Q: The target is a bacterial acylphosphatase: MATHLHITGIVQGVGYRASFDAEARRLNLSGWVRNRRDGSVEALVDGPAEAIENIIAWSRRGPSLARVTDVHVSVVDSPPPHPGRFEVLPTA

The starting nanobody, numbered sequentially along its chain, is: QWQLVESGGGLVQAGGSLRLSCTASGFTFPIFLMGWYRQTAGNEREWVAFIFRRGLAVYADSVEGRFTISRDNAKNTVYLQMNSLKPEDTAVYYCAAREASSGPQSSPLYWGQGTPVTVSS

Modelled complex:
């Protein structure tokens, strides 16, 4: 199981995805982040519970140009495909 | 010796409410990720809700908007407020604890014995 984030607001074109990647790597999280065609950002994270809570709190703020309106957090059965790696995936 | 003791289960009509409680002892409750799981006959245990040490709550899609998880670190207690109950919510509900250093994907370190909830139509 992994932790899934669905992030909405003014979150594309403002450096959000790149900043999320940097923060996830700083926290040593596994997973990925990507833009969605509907304007949202989607991420999957796996790691210690404290690091996951930290990235979720960060995700609600984002970089200074972002306006995050919601971060929907859920748990999914699919683990990240590459343990120990954090990746930026293509827009889907 | 650790303990997780659930209470508050029972029989309720559809549309009704129940509040489950889980009181912990024998470990440092405030630094644990706490959660509720449920199990129906013939199925694997499924997660219902988690609450992180600082109060961030996460819900399964099937219960979001109807259930609320909360914690009182001073009382070493986690709660599950279950509103608008449906027959599909009938299950044995389990309290569970994970260390902060463990991921939410790992198995819980501690489990309660379970409290049955039956929702009749």
């Amino acid at each position: 199981m992994a932790t899934h984030l669905h992030i909405t607001g003014i979150v594309q074109g403002v450096g959000y995805r790149a900043s999320f990647d940097a923060e996830a790597r700083r926290l040593n999280l596994s997973g990925w982040v990507r833009n969605r065609r509907d304007g949202s950002v989607e991420a999957l994270v796996d790691g210690p519970a404290e690091a996951i809570e930290n990235i979720i709190a960060w995700s609600r703020r984002g970089p200074s140009l972002a306006r995050v309106t919601d971060v929907h957090v859920s748990v999914v059965d699919s683990p990240p495909p590459h343990p120990g790696r954090f990746e930026v995936l293509p827009t889907a | 010796q650790w303990q997780l003791v659930e209470s508050g289960g029972g029989l309720v009509q559809a549309g009704g409410s129940l509040r489950l409680s889980c009181t912990a002892s024998g470990f440092t409750f405030p630094i644990f990720l706490m959660g509720w799981y449920r199990q129906t006959a013939g199925n694997e245990r499924e997660w219902v809700a988690f609450i992180f040490r600082r109060g961030l709550a996460v819900y399964a899609d099937s219960v979001e908007g109807r259930f609320t998880i909360s914690r009182d670190n001073a009382k070493n207690t986690v709660y599950l407020q279950m509103n608008s109950l449906k027959p599909e919510d009938t299950a044995v509900y389990y309290c569970a604890a994970r260390e902060a250093s463990s991921g939410p994907q790992s198995s819980p370190l501690y489990w309660g014995q379970g409290t049955p909830v039956t929702v009749s139509s």

A: All structures and binding effects here are computed predictions, and none is measured.

Q: What do serine in place of the binder's Arg53 and lysine in place of Arg54 do to complex formation?

A: They are predicted to favour it, and both carry forward. In CDR2, position 53 only grazes the target either way, while Lys54 keeps a backbone hydrogen bond to target Glu53 but loses the bond to target Asn54. The pose shifts, bringing binder Phe32 against target Glu50 and binder Phe52 against target Ile56, which may explain the gain.

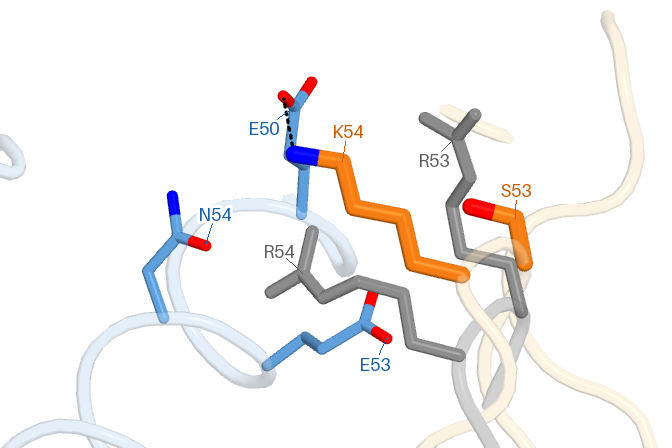
Serine in place of Arg53 and lysine in place of Arg54, with old side chains gray, new ones orange, and target Glu50, Glu53 and Asn54 blue. Each close-up shows one of several predicted models, with close polar atoms joined by dashes; the description keeps to bonds found in a majority of the models.

Q: Does tyrosine in place of Phe52 raise, lower or preserve binding?

A: It lowers predicted binding, so phenylalanine stays. Phe52 lies against target Ala49, Ile52, Glu53 and Ile56. Tyrosine gains a hydrogen bond to target Thr3 but gives up Ala49 and Ile56, apparently a poor trade.

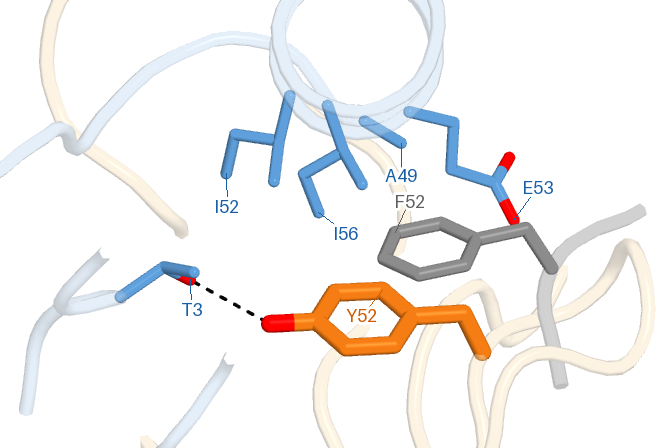
Tyrosine in place of Phe52, with target Thr3, Ala49, Ile52, Glu53 and Ile56.

Q: Do tryptophans in place of Phe32 and Val58 make the binder less effective?

A: Yes, far less effective in the prediction. The original residues touch target Ala49, Glu50 and Val73, whereas this variant cannot be placed reliably. Excess bulk at either position is a plausible cause.

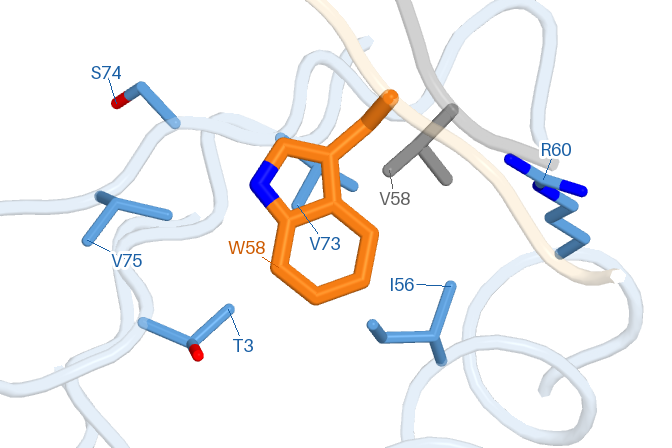
Tryptophan in place of Val58, with target Ile56, Val73 and Val75.

Q: Does tryptophan in place of Leu109 reduce affinity?

A: Yes, predicted affinity decreases. Either side chain at this CDR3 position rests on target Met1. Binder Gln105 loses its contact with target Pro83, but the contacts offer no clear explanation.

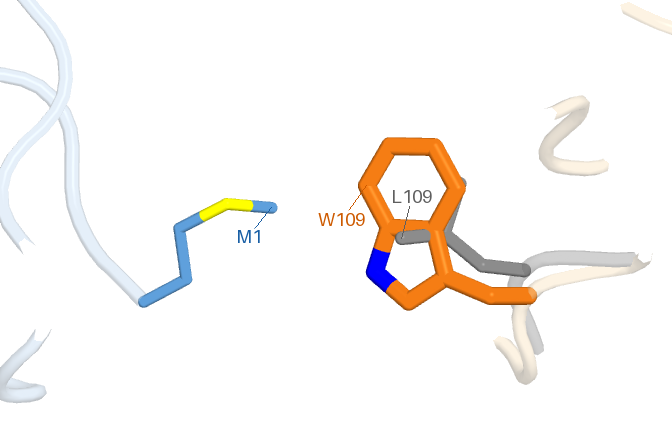
Tryptophan in place of Leu109 beside target Met1, with the old binder laid onto the new pose.

Q: Do leucine in place of Phe52 and proline in place of Gly103 reduce affinity?

A: Yes, they are expected to reduce it greatly, and no dependable pose emerges. Leucine may cover the target helix less well than the aromatic ring, or proline may distort CDR3 where glycine skims target Pro48.

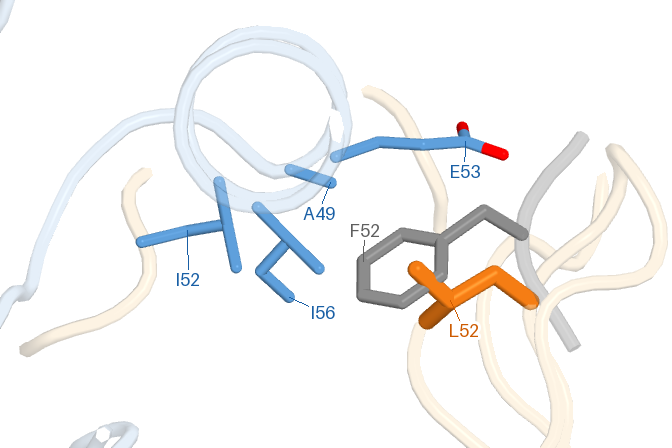
Leucine in place of Phe52, with target Ala49, Ile52, Glu53 and Ile56.

Q: How do arginine in place of Lys54 and isoleucine in place of Leu56 affect complex formation?

A: It is predicted to be favoured, making this the best design so far. Arg54 regains the hydrogen bond to target Asn54 and forms a salt bridge with target Glu53. The isoleucine keeps leucine's contacts with target Glu53 and Ile56, adding Ala57 and a backbone hydrogen bond to Glu53. Either mutation could supply the gain.

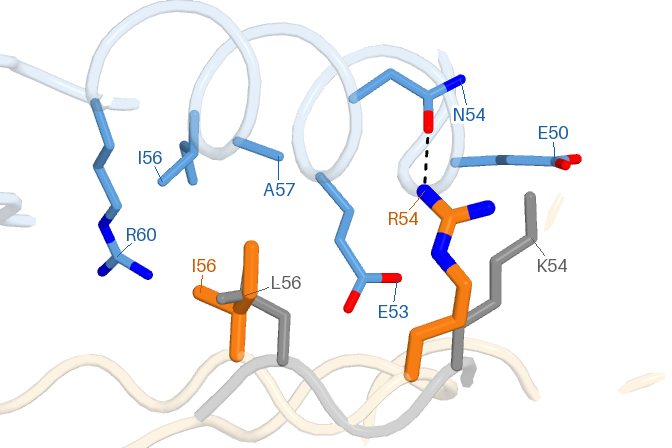
Arginine in place of Lys54 and isoleucine in place of Leu56, with target Glu53, Asn54, Ile56 and Ala57.

Q: Does isoleucine in place of Val58 raise, lower or preserve binding?

A: It raises predicted binding greatly and is kept. Both side chains at this CDR2 position sit against Val73 on a target strand. With no new partner appearing, the extra carbon may simply fill the space better.

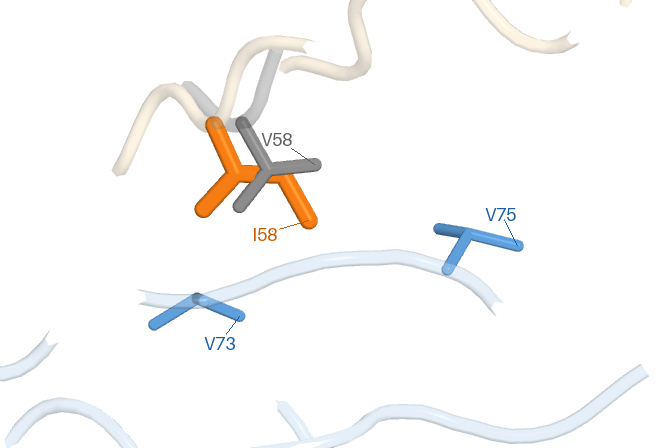
Isoleucine in place of Val58, with target Val73 and Val75.

Q: Do tyrosine in place of Phe32 and glutamate in place of the binder's Ile56 make it less effective?

A: Yes, it is modelled as less effective. The ring at 32 moves from target Glu50 to Ala49. Glutamate forms a salt bridge with target Arg60 but loses isoleucine's packing along the helix and its backbone hydrogen bond to Glu53. The charge pair may not repay those losses.

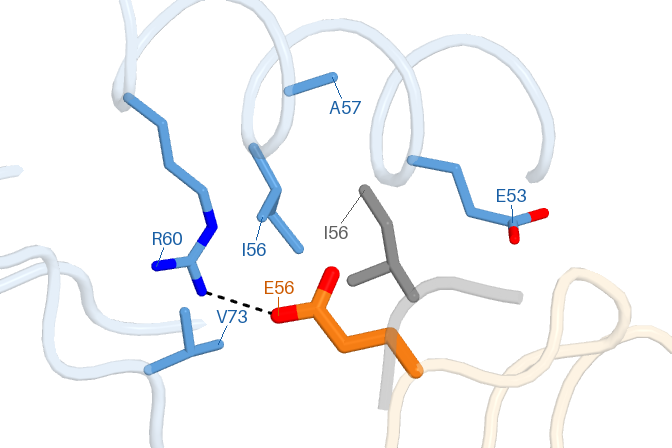
Glutamate in place of binder Ile56, with target Glu53, Ile56, Ala57 and Arg60.

Q: Does arginine in place of Phe52 reduce affinity?

A: Yes, computed affinity falls sharply, leaving no trustworthy pose. A charged side chain probably suits the largely nonpolar patch of target Ala49, Ile52 and Ile56 poorly.

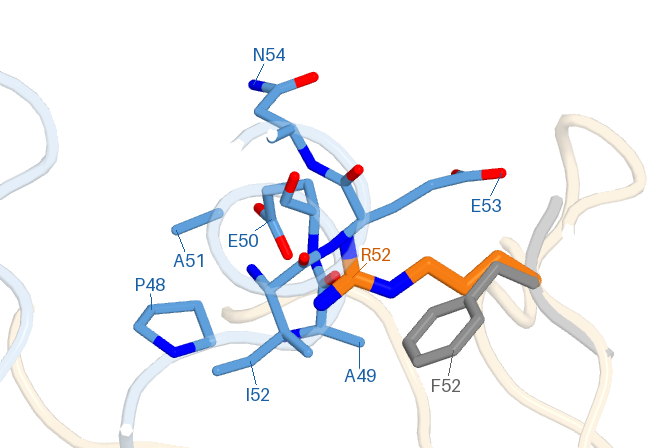
Arginine in place of Phe52, laid onto the earlier design's pose, with target Ala49, Ile52 and Glu53.

Q: Do leucines in place of Phe32 and Ile58 reduce affinity?

A: Yes, the predicted reduction is large. Leu32 keeps target Glu50 and adds Ala49, while Leu58 keeps target Val73 and adds Ile56. These contacts do not explain the drop, and the two effects cannot be separated.

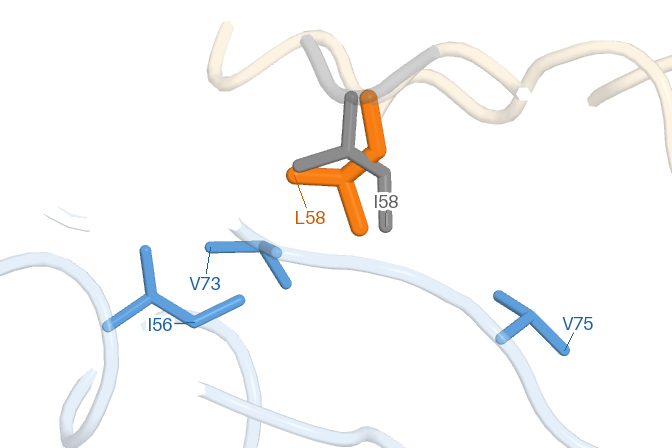
Leucine in place of Ile58, with target Ile56, Val73 and Val75.

Q: On the present best design, what does tyrosine in place of Phe52 do to complex formation?

A: It is predicted to disfavour it strongly. The ring again loses target Ile56, now with no bond to Thr3, and binder Phe32 comes away from target Glu50. The added hydroxyl seems to disturb how the ring sits.

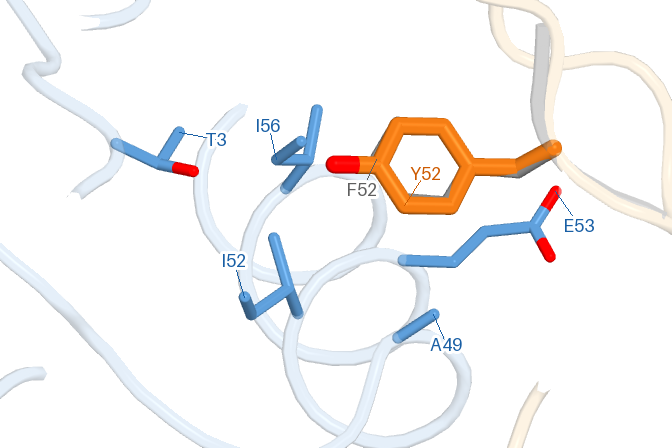
Tyrosine in place of Phe52, with target Ala49, Ile52, Glu53 and Ile56.

Q: Does arginine in place of Gln105 raise, lower or preserve binding?

A: It roughly preserves predicted binding, and glutamine stays. This CDR3 glutamine has no steady partner at this point; arginine reaches target Pro83, with no evident benefit.

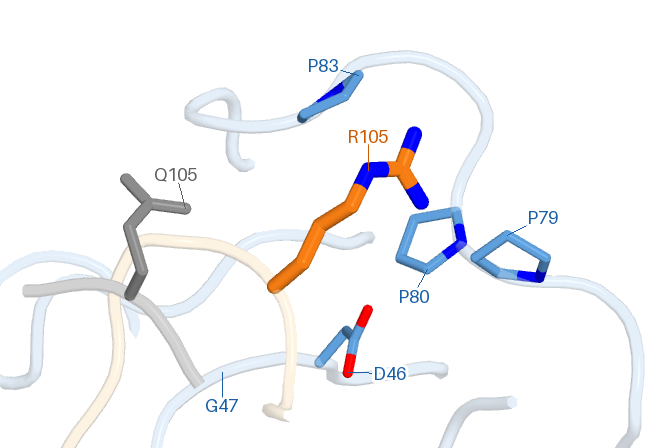
Arginine in place of Gln105 with target Asp46 and Pro83, the old binder laid onto the new pose.

Q: Do aspartates in place of Leu33 and Ser53 make the binder less effective?

A: Yes, it is expected to be much less effective, and its placement becomes uncertain. Leu33 only brushes target Met1 and Ala49, as Ser53 does target Glu53. The new negative charges may be repelled by target Glu50 and Glu53, or be costly to bury.

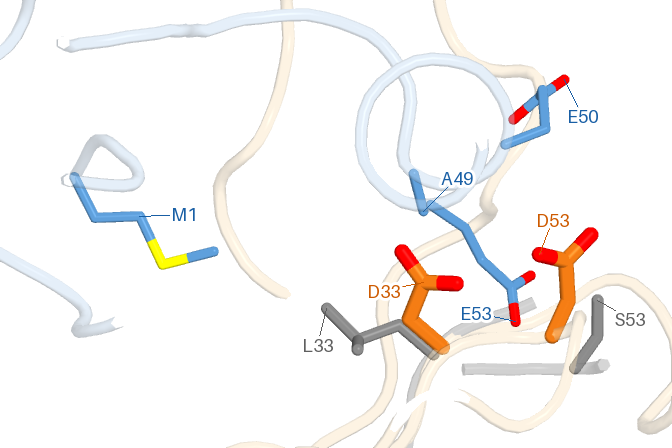
Aspartates in place of Leu33 and Ser53, laid onto the earlier design's pose, with target Met1, Ala49, Glu50 and Glu53.

Q: Do histidine in place of Arg54 and lysine in place of Arg98 reduce affinity?

A: Yes, modelled affinity drops steeply. Histidine hydrogen-bonds to target Glu53 but lacks the salt bridge and the bond to target Asn54, which may matter. However, Lys98 in CDR3 also loses faint contacts with target Met1 and Gly47, and the pose shifts.

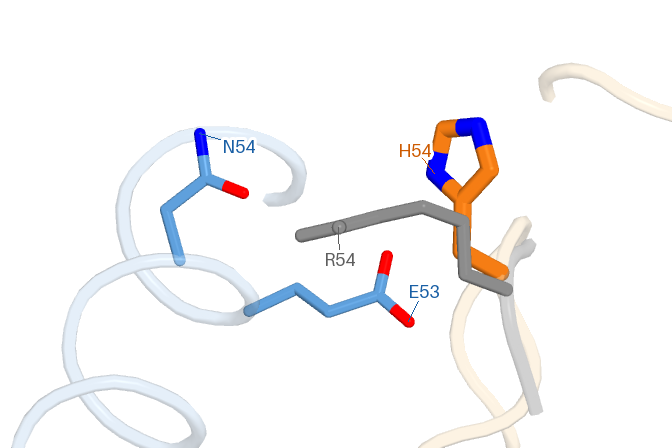
Histidine in place of Arg54, with target Glu53 and Asn54.

Q: Does methionine in place of Ile58 reduce affinity?

A: Yes, it is predicted to reduce it greatly. Methionine extends beyond target Val73 to Ser74 and Val75. Elsewhere the binder gains contacts with target Ala49 and Glu53, while its Phe32 loses target Glu50. A long, flexible side chain may fit here less well than a compact, branched one.

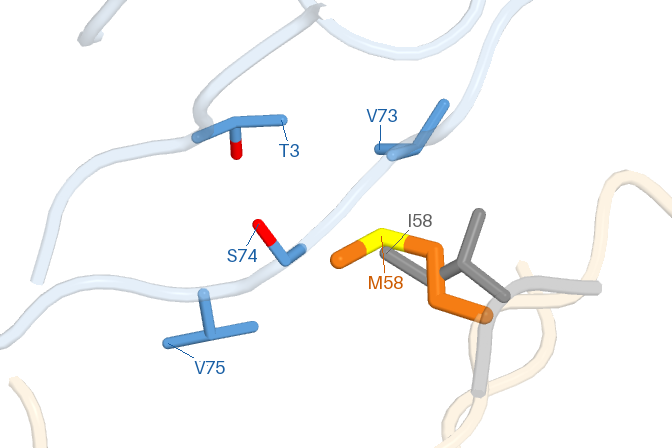
Methionine in place of Ile58, with target Val73, Ser74 and Val75.

Q: What does threonine in place of Phe32 do to complex formation?

A: It is predicted to favour it, and the mutation carries forward. Both residues at this CDR1 position lean on target Glu50, so the contacts leave the gain unexplained. A small polar side chain may be a better neighbour for that glutamate.

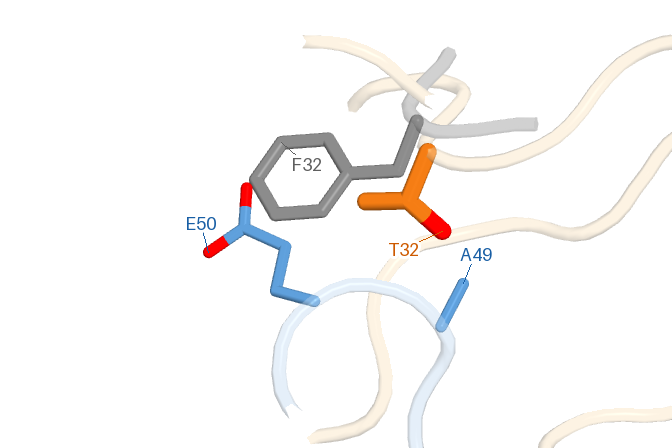
Threonine in place of Phe32, with target Ala49 and Glu50.

Q: Do methionine in place of Ile58 and tryptophan in place of Ser106 raise, lower or preserve binding?

A: They lower predicted binding greatly. Position 58 still meets target Val73, while position 106 in CDR3 trades target Gly47 for Pro83. Binder Arg98 gains a salt bridge with target Asp46, and binder Ser101 loses target Pro48. Methionine alone is already unfavourable, so tryptophan's share is unclear.

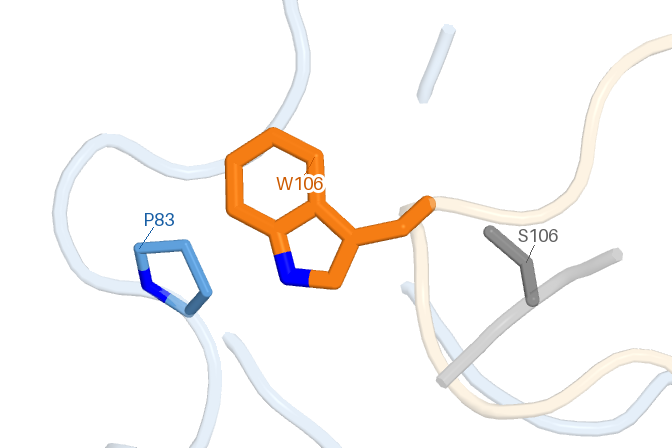
Tryptophan in place of Ser106 beside target Pro83, with the old binder laid onto the new pose.

Q: Which design is best overall?

A: The one carrying Thr32, Ser53, Ile56 and Ile58, with Arg54 restored. It is predicted to bind far better than the start: QWQLVESGGGLVQAGGSLRLSCTASGFTFPITLMGWYRQTAGNEREWVAFIFSRGIAIYADSVEGRFTISRDNAKNTVYLQMNSLKPEDTAVYYCAAREASSGPQSSPLYWGQGTPVTVSS

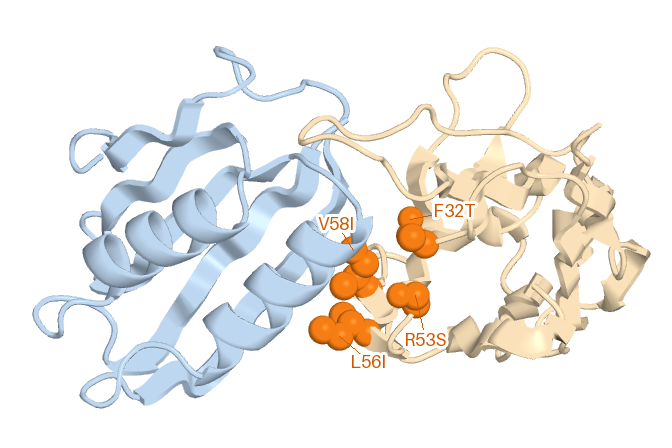
The whole final complex, with the target pale blue, the binder pale orange, and side chains that differ from the start as orange spheres.

Q: What does this target want from a binder?

A: The predictions favour a CDR2 fitted closely to the target helix and neighbouring strand. That means phenylalanine at binder position 52 on the nonpolar patch, arginine at 54 pairing with target Glu53 and Asn54, and isoleucine at 56 along the helix, although the last two are never varied alone. Position 58 prefers a beta-branched hydrophobic residue against target Val73, isoleucine above all, and 32 prefers threonine to phenylalanine. The binder's framework Trp47 and Phe50 also cover target Val75, but are untested.

The predictions argue against tyrosine or arginine at 52, methionine at 58 and tryptophan at 109, and, less certainly, against acidic residues facing the helix. Side-chain shape appears to matter more than reaching additional target residues.